Target, a phage tail assembly chaperone-like domain-containing protein from Betaproteobacteria: MKMFYSKSKCGFYNREIHGDNIPADAIEITHDEHAALLAGQSAGQRIEADEHGHPVLCDAPAPDDDALADAARARRDALITATDYLLMPDYPISAAQLAEVRAYRQALRDLPLQPGFPIHIDWPQ

Starting design, a minibinder of 83 residues: RKLLLVIVKKDGTAEKYLYEDGNLTPADNFKVVFGEDEGIPYVEIADLSGEYPSQEVAIPKDEDYAIYIDLSGKYPTYAERLR

Computed backbone of the complex, before any changes:
Amino acid sequence: MKMFYSKSKCGFYNREIHGDNIPADAIEITHDEHAALLAGQSAGQRIEADEHGHPVLCDAPAPDDDALADAARARRDALITATDYLLMPDYPISAAQLAEVRAYRQALRDLPLQPGFPIHIDWPQ
Amino acid sequence: RKLLLVIVKKDGTAEKYLYEDGNLTPADNFKVVFGEDEGIPYVEIADLSGEYPSQEVAIPKDEDYAIYIDLSGKYPTYAERLR
């Protein structure tokens, strides 16, 4: 599988996913280059094109507390939404199970009150 | 600020959301594809509308992850293990 990087789109492409919708400026990269870039990205680095259009690793700022709080609120809202079907009037759920769902949802709504929020979060189960 | 949240599960499924101004909505124009290159498992997160560049994130196998992508480009993409 050939991997490509586009400077104009700042992104990776391959024909198996993108078909013929690969930007005209895209250059082929080796699998070793692709794996090294992925590893650096996981370590918090950013990928940018050099002057020749080749992807290289660069330093990037860490998320601040406000960004971490937004991320936590996004995950919280997704978790709450995933339980909405259990609260439908015709859903066959016992009163005990319903109380557990309501307690779980309330713990999620109270996430910002945890002493460690947003740095350390005890996610309700 | 505009955030893409991708929840990837070890069973090979993914959930995708946009989060902006306190509102979470489905990210229906994004596609998540699982891959492996040189022994490194990853996901590709492609914006089918073409508005945002494709993102690729190395993730360990056999664990569930939340992936946070700052679509403004200010902060790097990062992932956290779920559990």
């Amino acid at each position: 599988m050939k991997m490509f990087y586009s400077k104009s789109k700042c992104g990776f492409y391959n024909r198996e996913i993108h078909g013929d919708n690969i930007p005209a400026d895209a250059i082929e990269i080796t699998h070793d280059e692709h794996a090294a870039l992925l590893a650096g990205q996981s370590a918090g680095q950013r990928i940018e094109a050099d002057e020749h259009g080749h992807p290289v690793l660069c330093d990037a700022p860490a998320p601040d507390d406000d960004a971490l709080a937004d991320a936590a609120r996004a995950r919280r809202d997704a978790l709450i939404t995933a339980t909405d079907y259990l609260l439908m009037p015709d859903y066959p759920i016992s009163a005990a199970q319903l109380a557990e769902v309501r307690a779980y949802r309330q713990a999620l709504r109270d996430l910002p009150l945890q002493p460690g929020f947003p740095i350390h979060i005890d996610w309700p189960q | 600020r505009k955030l893409l949240l991708v929840i990837v599960k070890k069973d090979g499924t993914a959930e995708k959301y946009l989060y902006e101004d306190g509102n979470l909505t489905p990210a229906d124009n994004f596609k998540v594809v699982f891959g492996e290159d040189e022994g490194i498992p990853y996901v590709e997160i492609a914006d089918l509308s073409g508005e945002y560049p494709s993102q690729e994130v190395a993730i360990p196998k056999d664990e569930d992850y939340a992936i946070y992508i700052d679509l403004s480009g200010k902060y790097p993409t990062y992932a956290e293990r779920l559990r």

The binder's strands covered two main parts of the target. On one side, binder L3, L5, Y17, Y19, L24 and Y68 lay against a helix presenting target A71, A74 and A78. On the other, binder D37, Y42, E44, E56 and A58 met a mixed aromatic and polar surface around target F12, I17, H18, H34 and L38. Binder Y75 and P76 also reached the target loop from A60 to D64. All structures and outcomes here were computed, and none was confirmed by experiment.

Y19F+A58D sharply decreased predicted affinity relative to the starting design. Binder Y19 had rested on target D70, R73 and A74, and binder A58 on target L38, but the variant could not be placed reliably. A carboxylate against leucine is a plausible cost, though its effect could not be separated from the loss of the tyrosine hydroxyl.

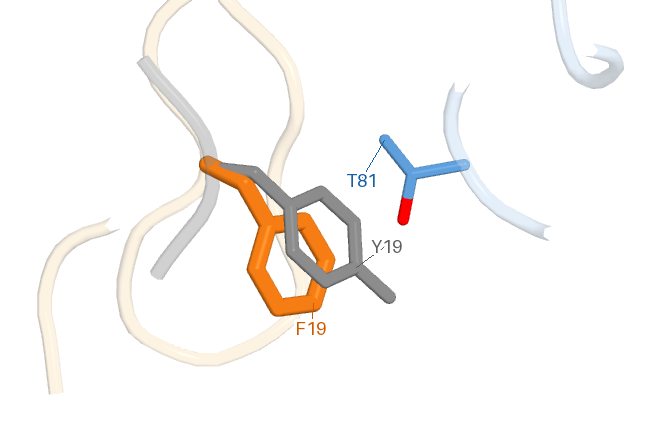
Y19F near target T81, with the old binder overlaid on the new pose, the old side chain in gray, the new in orange and the target in blue. The close-ups each come from a single predicted structure, whose polar contacts are dashed; only those that persist from model to model count as bonds in the text.

L5E+E38N was expected to hurt badly, and gave no dependable bound structure. Binder L5 had covered target A74, while binder E38 had touched target H31 and A35, close to the like charge of D32. An alanine offers a charged group no partner, which made the glutamate at position 5 a reasonable suspect.

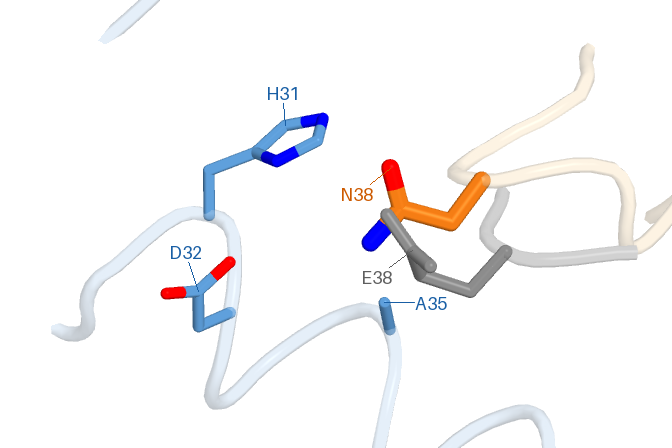
E38N with target H31, D32 and A35, the old binder overlaid on the new pose.

With L24M+E56W, predicted affinity fell steeply. Binder L24 had contacted target A74, D77 and A78, and binder E56 had lain against target F12 and hydrogen-bonded to H34. Tryptophan may have been too bulky there, but the new pose was too uncertain to tell.

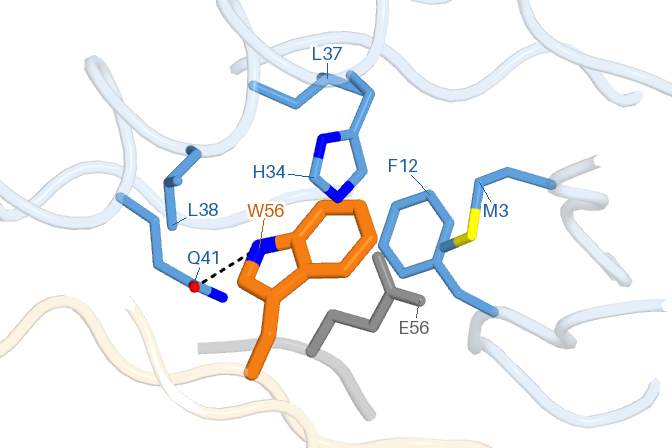
E56W among target M3, F12, H34, L37, L38 and Q41.

L24P+E44F also greatly decreased predicted affinity, leaving no trustworthy pose. Binder E44 had hydrogen-bonded to target N14 and H18. Binder L24 sat in a strand, where proline, lacking a backbone NH, often disrupts pairing. This variant alone could not assign the blame.

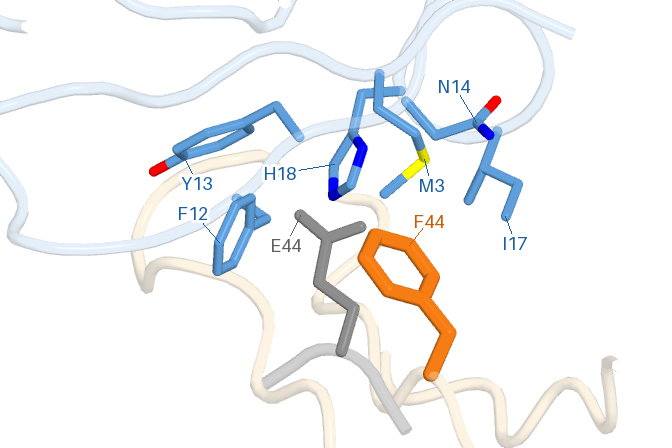
E44F with target M3, F12, Y13, N14, I17 and H18.

P53K+K74E left predicted affinity about level, so the starting design remained the running best. Both replacements were in loops. Binder P53 had touched target K9 and C10, and lysine kept the C10 contact, while position 74 only grazed the target with either charge.

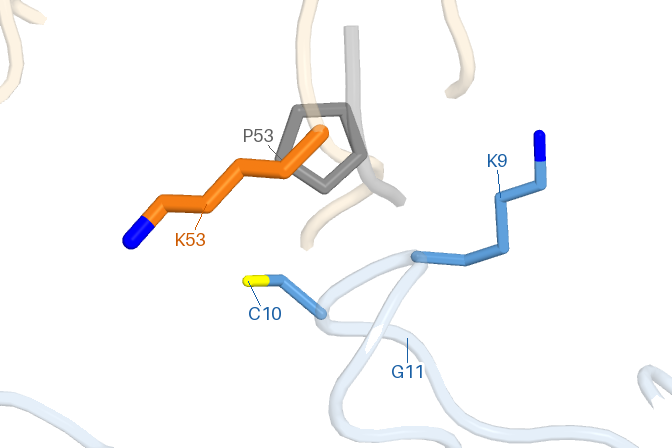
P53K beside target K9, C10 and G11.

A46V+A58K was expected to hurt severely. Binder A46 had only brushed target H18, binder A58 had sat against target L38, and no reliable arrangement emerged afterward. Both charges had now fared poorly at position 58, suggesting a preference for a small nonpolar residue, although neither was tested alone.

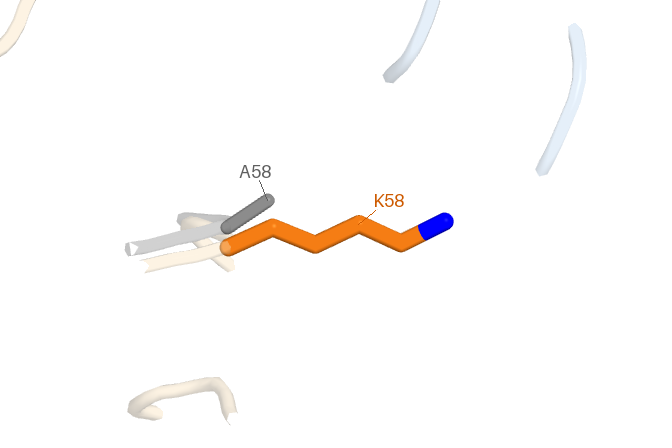
A58K, with the old binder overlaid on the new pose and no target residue close enough to draw.

E44F+P76R increased predicted affinity and became the running best. Binder F44 gave up the glutamate's hydrogen bonds but spread across target M3, F12, Y13, N14, I17 and H18, a patch whose rings and nonpolar groups suit phenylalanine. Binder R76 only skimmed the loop where proline had rested on target A60 and P61. The contacts pointed toward F44, without isolating it, and the result suggested that L24P had been the liability in the earlier pairing.

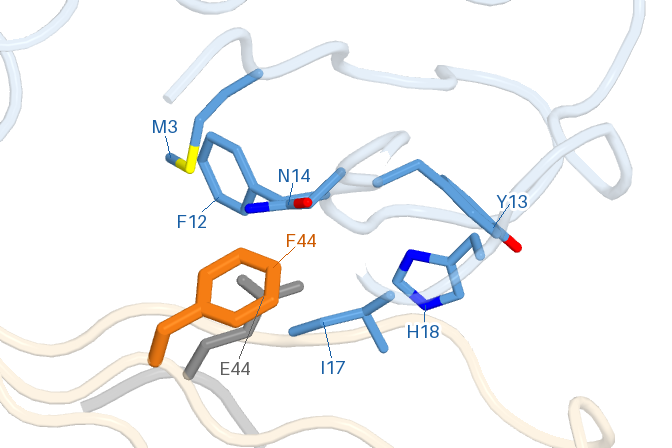
E44F amid target M3, F12, Y13, N14, I17 and H18.

Predicted affinity dropped far below the new running best with Y42Q+Y75I. Binder Y42 had covered target H34 and L38, whereas glutamine scarcely reached L38. Binder Y75, then only lightly touching target K9 and C10, became an isoleucine without a stable contact. Losing the ring at position 42 seemed the likelier cost.

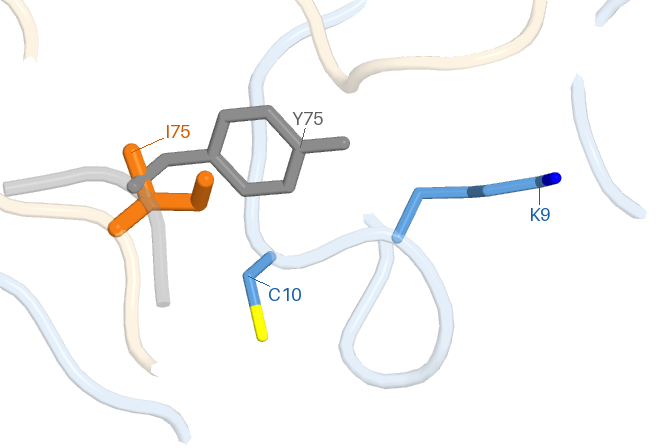
Y75I with target K9 and C10.

L24R+E56Y was expected to hurt greatly, and its pose was unresolved. It put a charge where binder L24 had covered target A74 and A78, and a ring where binder E56 had hydrogen-bonded to target H34. Again an aromatic residue at 56 came with the loss of L24, so either could have been responsible.

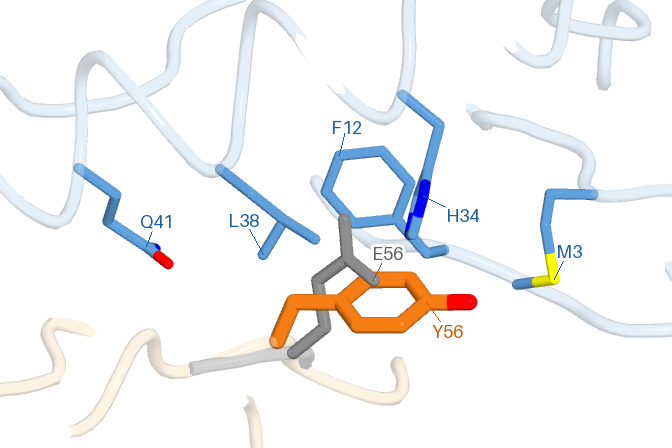
E56Y among target M3, F12, H34, L38 and Q41.

L3Y+L5E brought a large decrease in predicted affinity. In the running best, binder L3 touched target D70 and binder L5 touched target A74; the variant had no credible placement. Added bulk and charge on this strand probably suited the alanine-rich helix poorly.

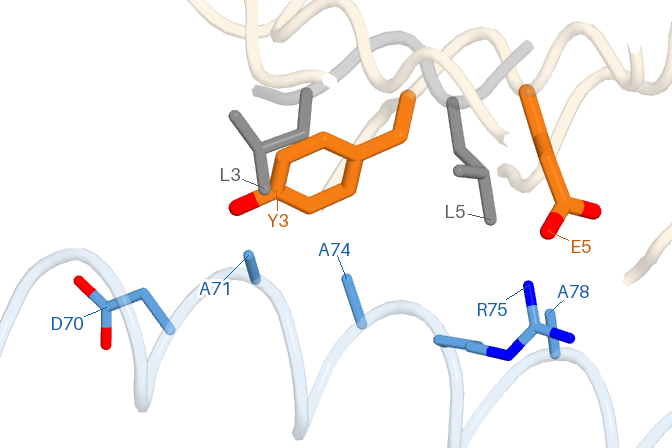
L3Y and L5E with target D70, A71, A74, R75 and A78.

For Y19E+D37L, predicted affinity decreased heavily. Binder E19 lost the tyrosine's hold on target R73 and A74. Binder L37 touched target A35 and L38 but could not make the aspartate's hydrogen bonds to H31 and H34. The binder shifted, and its Y17 and L24 lost alanine contacts too, so the damage extended beyond the replaced residues.

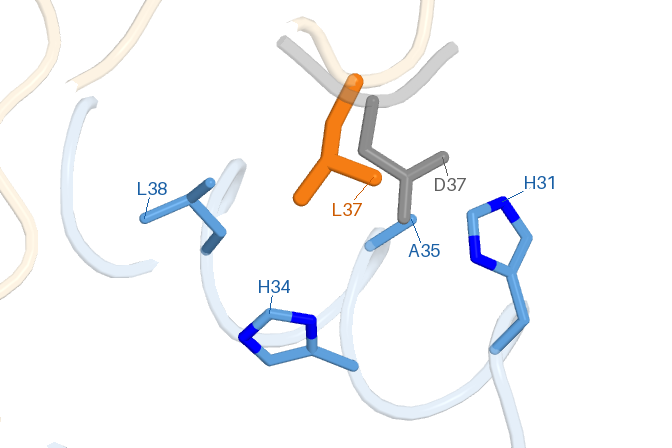
D37L with target H31, H34, A35 and L38.

L5D+Y19W was likewise expected to hurt a great deal. Both binder positions left target A74 as the pose moved: D5 formed a salt bridge with target R75, and W19 settled on target A78. Binder R1, Y17 and L24 lost contacts along the same helix. A new salt bridge apparently did not repay the disturbed packing.

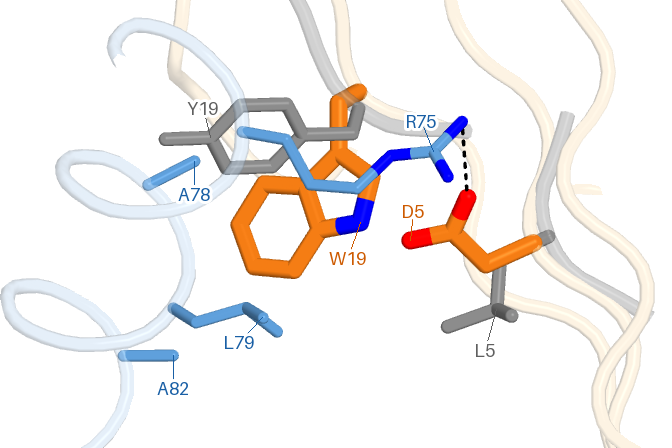
Y19W and L5D with target R75, A78, L79 and A82, the old binder overlaid on the new pose.

E38N+E56S was expected to help, and both replacements were carried forward. Binder N38 kept its contact with target A35 and hydrogen-bonded to target D32, plausibly turning a repulsion into an attraction. Binder S56 preserved the hydrogen bond to target H34 and the backbone bond to target Q41 with a smaller, neutral side chain. Their shares were unknown, but the result strengthened the suspicion against L5E, the earlier partner of E38N.

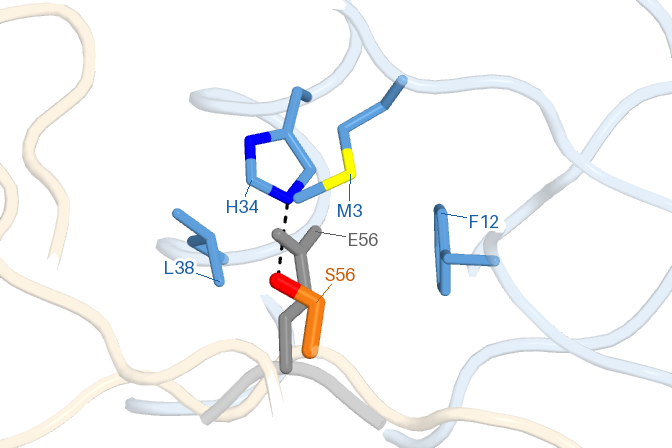
E56S among target M3, F12, H34 and L38.

F34Y alone increased predicted affinity and joined the running best. Either ring at this binder strand position made only glancing contact with target M1, so local contacts did not explain the gain. Elsewhere, binder Y19 picked up target D70 and binder Y75 picked up target A62, while some other contacts disappeared.

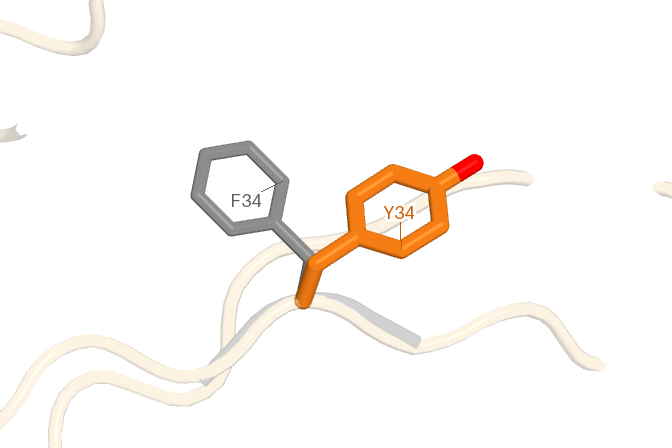
F34Y, with no target residue close enough to draw.

Y68R+K74D decreased predicted affinity by a wide margin. Binder Y68 had lain on target A71, whereas arginine paired with target D65 in a shifted pose, and binder D74 hardly reached target R46. Binder R1, L3 and Y17 lost their contacts with the helix's alanines. Once more, a new salt bridge accompanied a loss of nonpolar packing.

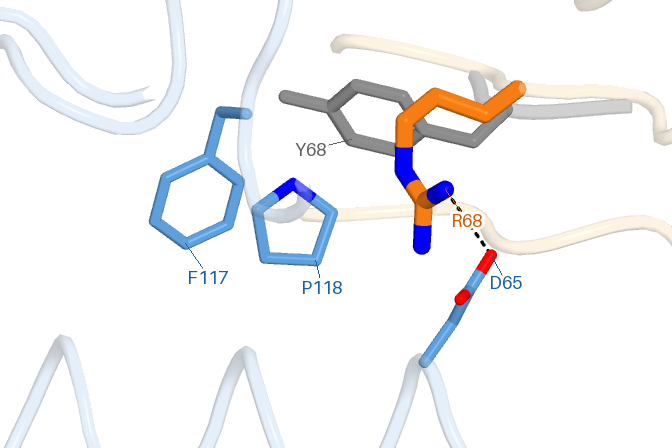
Y68R with target D65, F117 and P118, the old binder overlaid on the new pose.

V33I made little difference to predicted affinity and was not kept. Isoleucine touched target M1 and I17 just as binder V33 had, so the extra carbon appeared to add nothing.

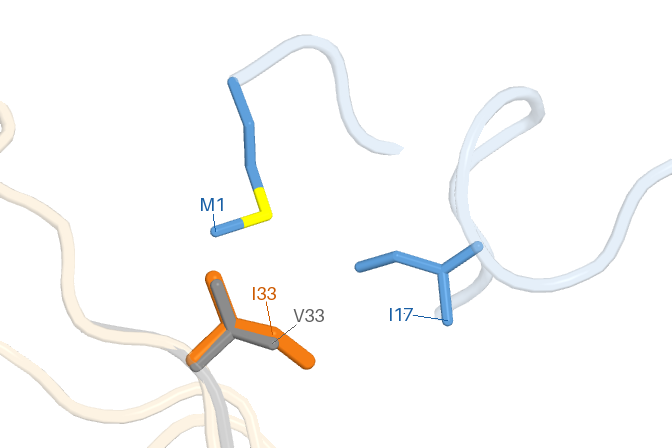
V33I beside target M1 and I17.

After F44L, predicted affinity was essentially unchanged, and phenylalanine stayed. Binder L44 retained target M1, M3 and F12 but lost Y13, N14, I17 and H18, while binder A46, G50 and S54 gained contacts that may have compensated. A nonpolar side chain seemed sufficient here, even without a ring.

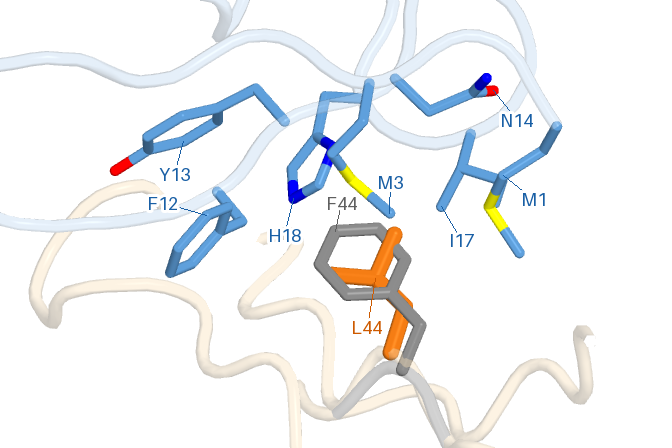
F44L with target M1, M3, F12, Y13, N14, I17 and H18.

G73W was expected to hurt. Binder G73 had made a backbone hydrogen bond to target R46, and tryptophan found no lasting contact. Nearby, binder Y75 lost target A62, P63 and D64. Glycine probably allowed a loop shape that the large side chain disfavored.

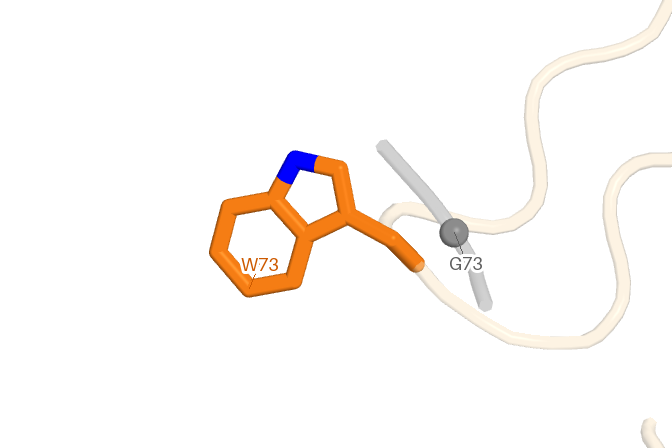
G73W, with the old binder overlaid on the new pose and no target residue close enough to draw.

The overall best design carried F34Y+E38N+E44F+E56S+P76R. Its predicted affinity was far above that of the start, and its interface was modelled with confidence.

Final design: RKLLLVIVKKDGTAEKYLYEDGNLTPADNFKVVYGEDNGIPYVFIADLSGEYPSQSVAIPKDEDYAIYIDLSGKYRTYAERLR

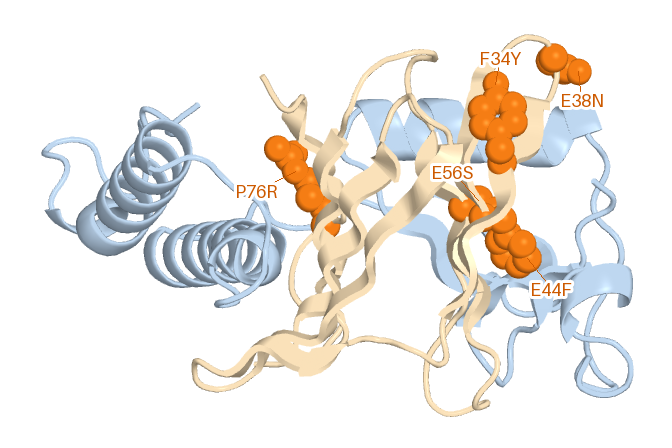
The final complex, with the target pale blue, the binder pale orange and side chains that differ from the start as orange spheres.

Against the target's alanine-rich helix, the predictions favored leucines at binder positions 3, 5 and 24 and tyrosines at 17, 19 and 68, flanked by salt bridges from binder R1 to target D70 and binder E80 to target R75. On the other surface, they favored a substantial nonpolar residue at binder position 44, tyrosine at 42, valine or isoleucine at 33 and alanine at 58. Compact polar side chains at binder 37, 38 and 56 supplied hydrogen bonds to target H31, D32 and H34. The binder loop holding G73, Y75 and R76 engaged target R46 and P61 to D64, and tyrosine was preferred at binder 34 for no evident local reason.

The predictions disfavored bulk at binder position 73. They also argued against charges facing the target's alanines or L38, large rings at binder 56 and proline in the strand at binder 24, though those lessons rested on paired replacements.